# Side-chain changes in a minibinder against a VOC domain protein

The target is a VOC domain-containing protein from Chloroflexota, possibly a single domain of it.

Target sequence: MNDNKPTPLPKELFNNFVQIGVVVADLDKATHYLTEIFGIGPFRVIDWPPEGRADIQKFYYGEPGNFTARMAFTELGPVELELIQPVEGNSIWADFLREHGGGIHHLRFNVDEMEPIQEHLAQNGIVPAQHGSGIRPGTMWMNFASEEKVGFVIEIMKVLPGTNGRTPQIVDGKVIE

Starting binder, 68 residues: MDEAERFAEMMALYSWISLKAQGKIKGPPDREKIEALREEVLEKLRSGEATIEEIAENFPEYSERLLE

In silico complex, binder last:
Amino acid sequence: MNDNKPTPLPKELFNNFVQIGVVVADLDKATHYLTEIFGIGPFRVIDWPPEGRADIQKFYYGEPGNFTARMAFTELGPVELELIQPVEGNSIWADFLREHGGGIHHLRFNVDEMEPIQEHLAQNGIVPAQHGSGIRPGTMWMNFASEEKVGFVIEIMKVLPGTNGRTPQIVDGKVIE
Amino acid sequence: MDEAERFAEMMALYSWISLKAQGKIKGPPDREKIEALREEVLEKLRSGEATIEEIAENFPEYSERLLE
């Protein structure tokens, strides 16, 4: 048998589903609506990248990115809800807002090791549409443009051993706890 | 792992991923080149020759090491 067909990644790599990401046009209106009508919240709101974080790098289709966003986080039962309002620059979030008007954008899966997953996908011609530093130093996220095939972007995020993999609190650009 | 070690490791990985996404590199990761870039970045940080900010601002220069 010809061995040119790709072997799928192990299913177990995607057992750690932790976040739903939603792109919105107006973060203030979205968070107020969710909090006041549905009681979903309270939200922690940040500018991304956080101020003072020279270590954060970001990339749009492999080129150094210029994108910024406002983000709001809350717990939605066992998962984190992330609302993203694109602000400046080219980003897949801005693309999504323009093309779809907003809505559920990505599902995030936390992974322990990024390199084997990235290596396998790249060998099959699949590269991230956007990637960059996580808020916690030493973490990295990648978004794959899967929404045209399955209706949502697949995001993986490298987490640090011994952490819960949730978005940490930030004060003055520094991670707290 | 301290801040300099984390940054150097991630910088080397970002460089490889970015070049693959741009289509400038094909095939599997060249682990020797990735490690050499990590070591260069770490050495510059520890010697004080460069800061994290300076290396991040000059990302394309460092990532090009992987094309050599």

Every structure and binding outcome here comes from prediction, and none is measured.

The binder lays helix 1 across the target's strands. Its Met10, Tyr14 and Ile17 all meet target Met140, while its Tyr14 and Ser18 hydrogen-bond to target Ser133 and His131, respectively. On either side, binder Arg6, Phe7 and Gln22 reach target loops. Helix 3 rests against target Ala54, Asp55 and Phe59. Each trial changes the running best, initially this binder.

## Trial 1

Mutant with tryptophan in place of Glu9; predicted target binding is diminished. Glu9, on helix 1, only grazes target Lys158, and the variant cannot be placed reliably. Losing a negative charge near that lysine may be the cost. Glu9 stays.

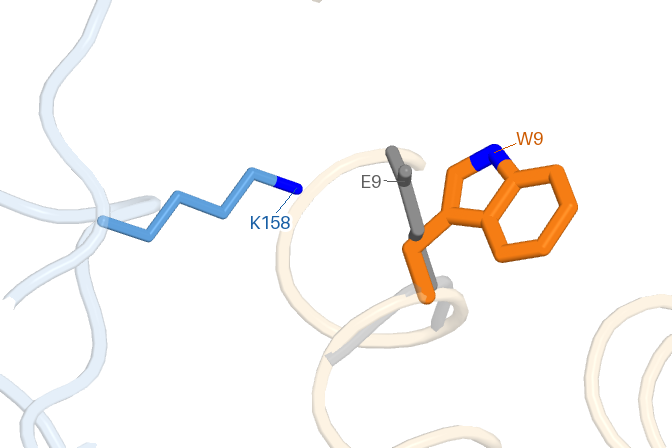
Tryptophan (orange) in place of Glu9 (gray), overlaid on the earlier pose, with target Lys158 (blue). Only one of the repeated predictions is pictured each time, with dashes for its possible hydrogen bonds; the discussion ignores those that don't recur across predictions.

## Trial 2

If glutamate is introduced in place of Ile17, binding is expected to weaken. Ile17 sits against target Gln118, His131, Met140 and Met142, whereas the variant finds no dependable pose. This methionine-lined patch probably offers a carboxylate little in return for shedding water. Ile17 stays.

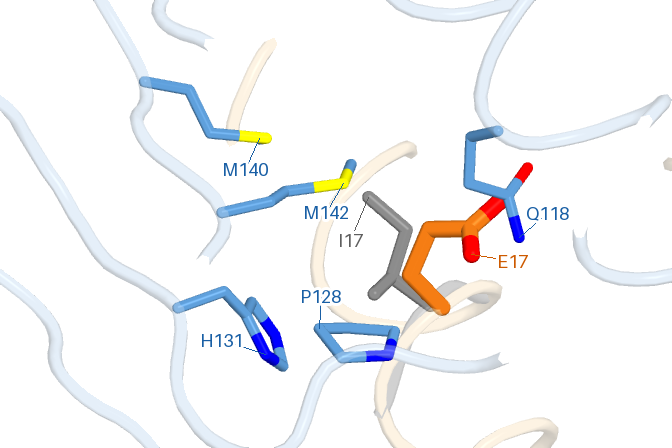
Glutamate in place of Ile17, overlaid on the earlier pose, with target His131, Met140 and Met142.

## Trial 3

The binder with arginine in place of Leu13 is predicted to underperform the running best. Leu13 leans on Glu115 in a target helix. Arginine could in principle pair with that acid, but the variant's placement is too uncertain to explain the result. Leu13 stays.

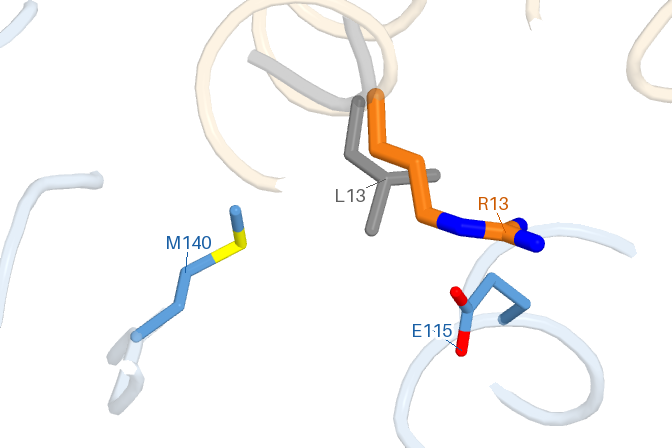
Arginine in place of Leu13, overlaid on the earlier pose, with target Glu115 and Met140.

## Trial 4

If serine goes in place of Ala21, the running best is expected to be roughly matched. Both small side chains skim target Tyr61, Gly62, Val127 and Pro128, and serine also brushes His131. Binder Ser18 trades its hydrogen bond with target His131 for one with the Gly62 backbone, apparently an even exchange. Ala21 stays.

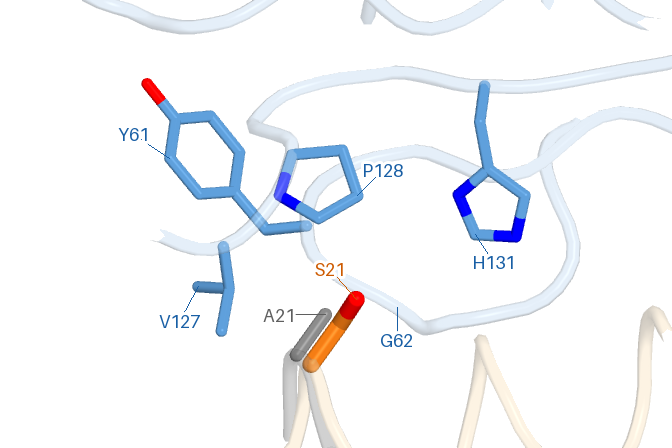
Serine in place of Ala21, with target Tyr61, Gly62, Val127 and Pro128.

## Trial 5

Quick pass on tyrosine in place of Trp16 and arginine in place of Gln22: the pair seems to help predicted binding. Arg22 gives up glutamine's hydrogen bond to the target Gly62 backbone but forms a salt bridge with target Glu63. Tyr16 just reaches target Gln118, where tryptophan had no consistent partner.

Elsewhere, binder Tyr14 and Lys20 gain contact with target His131 and Ala122, respectively, and binder Ser18 shifts its hydrogen bond from target His131 to Gly62. The salt bridge is a plausible contributor, but neither change is isolated. Both carry forward.

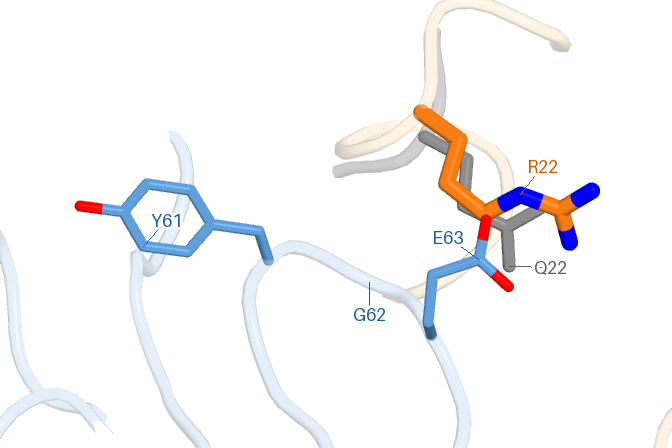
Arginine in place of Gln22, with target Tyr61, Gly62 and Glu63.

## Trial 6

Mutant with asparagine in place of Tyr14; predicted target binding is greatly enhanced. Tyrosine spreads over target Gln57, Phe59, His131, Gly132 and Met140, hydrogen-bonding to the strand's backbone. Asparagine keeps the target Phe59 contact, hydrogen-bonds to target Ser133 and makes a backbone hydrogen bond with target His131.

A short amide may let the helix seat more comfortably against this strand than a bulky ring does. Binder Arg6 also gains target Gly138, while binder Arg31 loses a salt bridge to target Glu115. Asn14 carries forward.

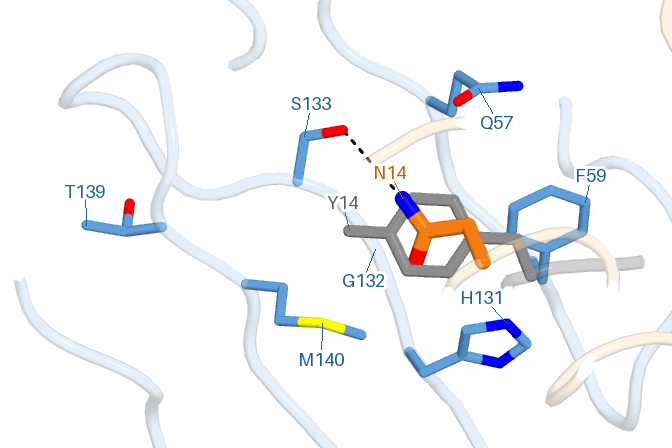
Asparagine in place of Tyr14, with target Phe59, His131 and Ser133.

## Trial 7

If histidine in place of Lys20 and tryptophan in place of Glu53 are introduced together, binding is expected to weaken. Position 20 still touches target Ala122, and position 53, on helix 3, still touches target Ala54. However, binder Asn14 loses its hydrogen bonds with target His131 and Ser133. That indirect loss may explain the decline, though it cannot be assigned to either change. Neither is kept.

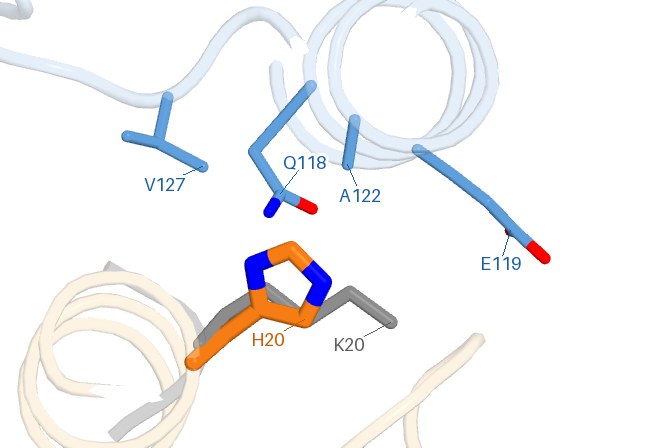
Histidine in place of Lys20, with target Glu119 and Ala122.

## Trial 8

The binder with phenylalanine in place of Glu9 is predicted to underperform the running best. Glu9 now forms a salt bridge with target Lys158, whereas the ring can only lie against it. Together with the tryptophan result, this suggests that charge matters more here than bulk. Glu9 stays.

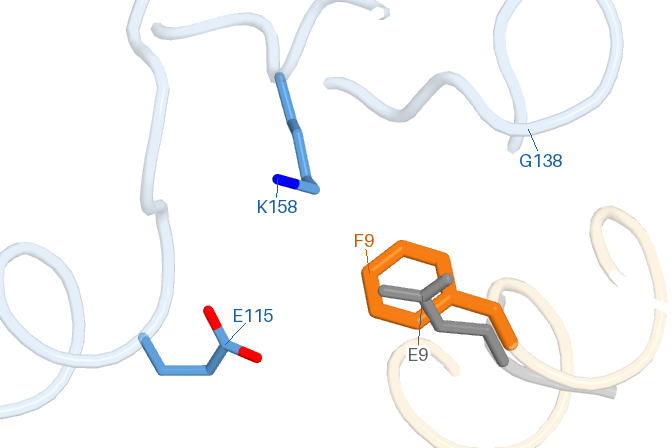
Phenylalanine in place of Glu9, with target Glu115, Gly138 and Lys158.

## Trial 9

If lysine goes in place of Arg6, the running best is expected to be outperformed. Either side chain, early in helix 1, lies along the target loop at Pro137 and Gly138. Further along, binder Ile17 regains contact with target Met140. The unchanged local contacts do not explain the improvement. Lys6 carries forward.

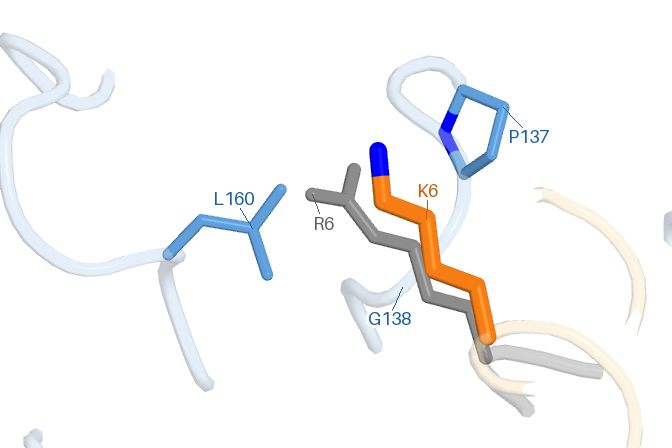
Lysine in place of Arg6, with target Pro137, Gly138 and Leu160.

## Trial 10

Quick pass on methionine in place of binder Phe59: it seems binding-neutral in the prediction. This helix 3 position keeps touching the target's own Phe59 but loses target Pro64. Binder Met11 gains target Gln57, while binder Ile52 loses target Ala54. Another hydrophobic side chain appears adequate here, but the change is not kept.

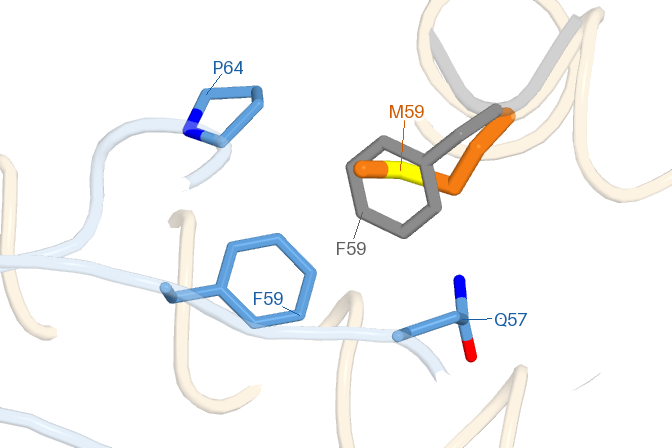
Methionine in place of binder Phe59, with target Gln57, Phe59 and Pro64.

## Trial 11

Mutant with phenylalanine in place of Asn14; predicted target binding is diminished. The ring covers much the same surface as the original tyrosine but forfeits asparagine's hydrogen bonds with target His131 and Ser133. Binder Ile17 also loses target Met140. Both aromatics trail asparagine, suggesting that a compact polar fit matters more than broad coverage. Asn14 stays.

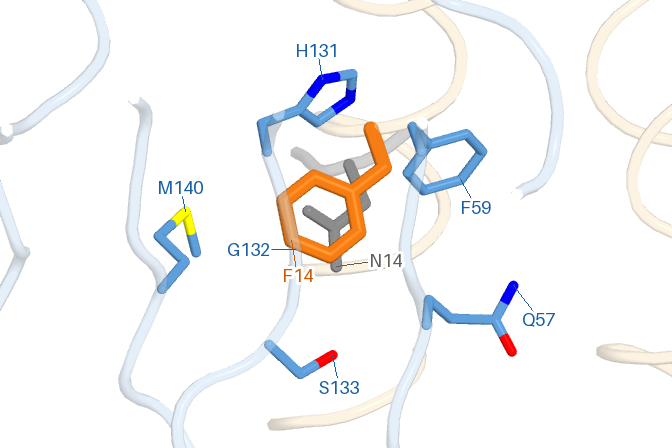
Phenylalanine in place of Asn14, with target Phe59, His131, Ser133 and Met140.

## Trial 12

If asparagine is introduced in place of Arg31, binding is expected to stay about the same. Arg31, on helix 2, again forms a salt bridge with target Glu115 in the running best, while asparagine makes no lasting contact. The bridge comes and goes between designs and probably contributes little. Arg31 stays.

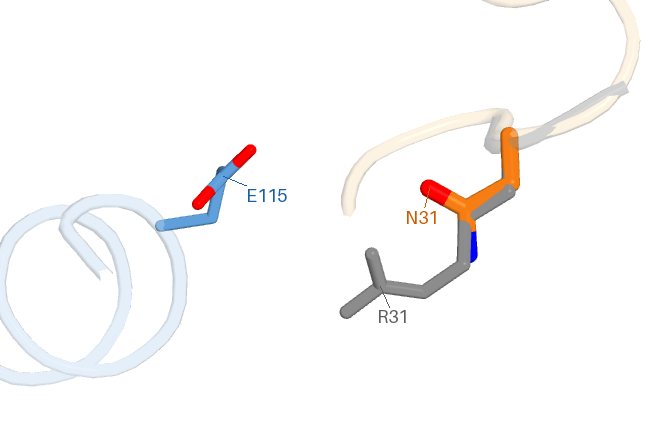
Asparagine in place of Arg31, with target Glu115.

## Trial 13

The binder with tyrosine in place of Met10 is predicted to underperform the running best by a wide margin. Methionine nestles against target Gly138, Thr139 and Met140. Tyrosine keeps Met140 but leaves the two loop residues, hydrogen-bonding instead to target Ser133 and the Asp55 backbone.

Meanwhile binder Asn14 loses its bonds with target His131 and Ser133, and binder Ile17 loses target Met140. The new bonds seem to come at the expense of a better arrangement. Met10 stays.

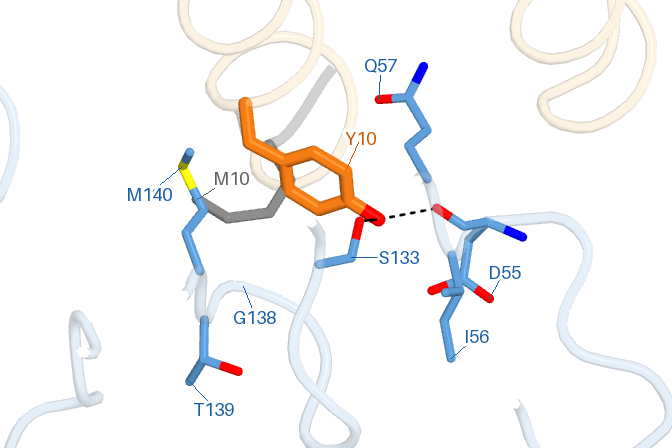
Tyrosine in place of Met10, with target Asp55, Gln57, Ser133 and Met140.

## Trial 14

If asparagine goes in place of Met11, the running best is expected to be outperformed. Methionine hardly reaches target Gln57, whereas asparagine settles against it. The same glutamine also gains packing from binder Phe7 and a hydrogen bond from binder Asn14. The shorter, polar side chain may let its neighbours close around this strand residue. Asn11 carries forward.

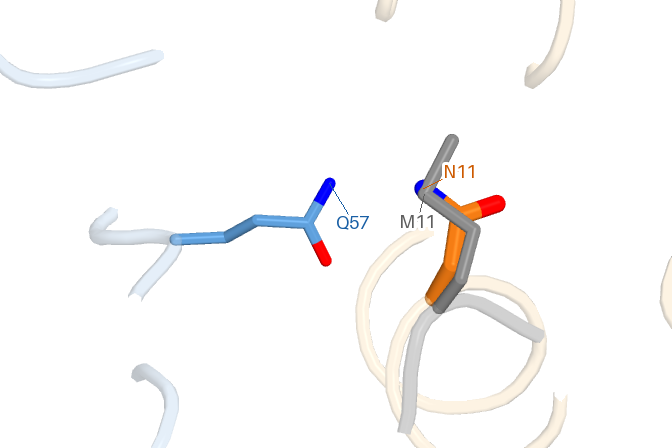
Asparagine in place of Met11, with target Gln57.

## Trial 15

Quick pass on lysine in place of Met10 and glutamine in place of Arg22: the pair seems to hurt predicted binding severely. Lys10 forms a salt bridge with target Asp55 but loses target Thr139. Gln22 exchanges the bridge to target Glu63 for a hydrogen bond to the Gly62 backbone, and binder Ile17 loses target Met140. A charge in methionine's niche and the missing bridge could both matter, and their effects cannot be separated. Neither change is kept.

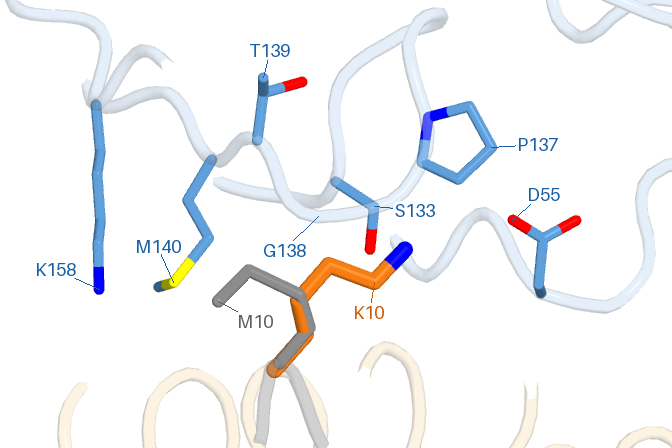
Lysine in place of Met10, with target Asp55, Gly138, Thr139 and Met140.

## Trial 16

Mutant with phenylalanine in place of Met10; predicted target binding is sharply diminished. The ring meets target Ser133 and Met140 but abandons Gly138 and Thr139, and binder Lys20 loses a salt bridge with target Glu119. Every replacement tried here loses target Thr139, suggesting that methionine's flexible, uncharged chain fits this loop particularly well. Met10 stays.

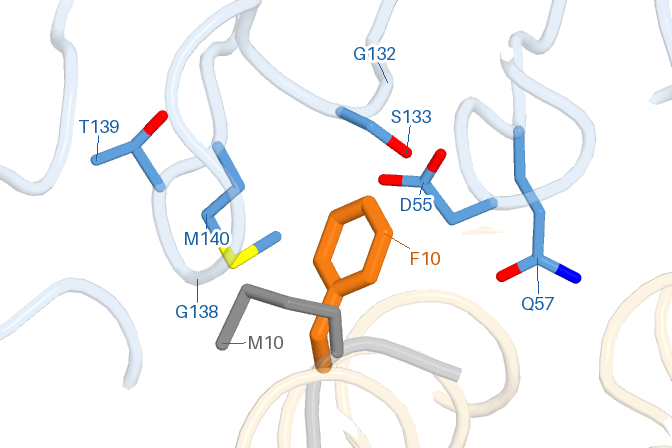
Phenylalanine in place of Met10, with target Ser133, Gly138, Thr139 and Met140.

## Trial 17

If aspartate is introduced in place of Phe7, binding is expected to weaken. The ring rests on target Asp55 and Gln57, whereas aspartate brings a negative charge close to Asp55, probably repelling it. Binder Asn14 also loses its hydrogen bond to target Gln57, and new packing elsewhere apparently fails to compensate. Phe7 stays.

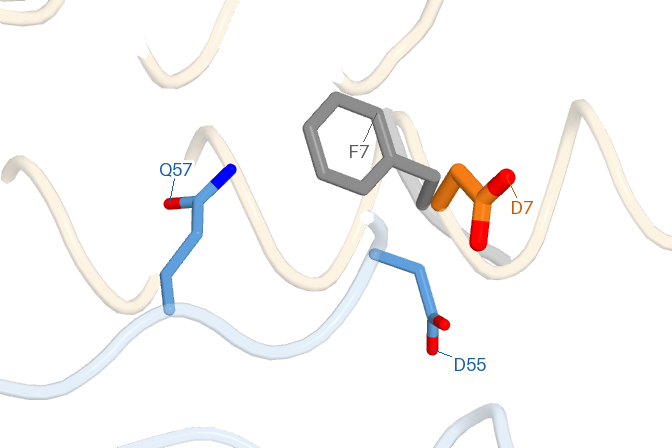
Aspartate in place of Phe7, with target Asp55 and Gln57.

## The final design and what the target favors

The overall best is the design from trial 14, carrying Lys6, Asn11, Asn14, Tyr16 and Arg22. It is predicted to bind far better than the start, and its interface is modelled with confidence.

Final sequence: MDEAEKFAEMNALNSYISLKARGKIKGPPDREKIEALREEVLEKLRSGEATIEEIAENFPEYSERLLE

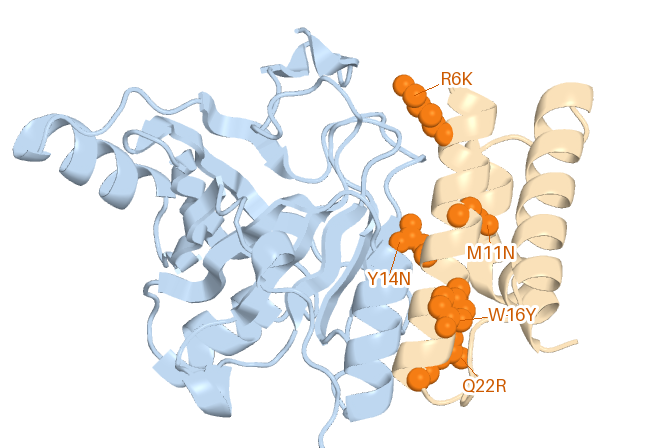
The final complex, with the target pale blue, the binder pale orange and side chains that differ from the start as orange spheres.

The predictions favor an interface carried by helix 1, with compact polar residues beside hydrophobic anchors. Binder Asn14 hydrogen-bonds with target Gln57, His131 and Ser133, and binder Asn11 adds contact with that glutamine. The favored anchors are flexible Met10 against target Gly138 to Met140, Ile17 against target Met140 and Met142, Leu13 against target Glu115 and Met140, and Phe7 over target Asp55 and Gln57.

At the edges, the models favor lysine over arginine at binder position 6 and an acid at 9 facing target Lys158. Arginine at 22, facing target Glu63, and tyrosine at 16, which ends up hydrogen-bonded to target Glu119, have support only from paired changes. Binder positions 21, 31 and 59 each tolerate the one substitution tried.

The predictions argue against aromatics at binder positions 9, 10 and 14, acids at 7 and 17, and arginine at 13. They also caution against adding contacts at the cost of binder Met10's fit or Asn14's hydrogen bonds.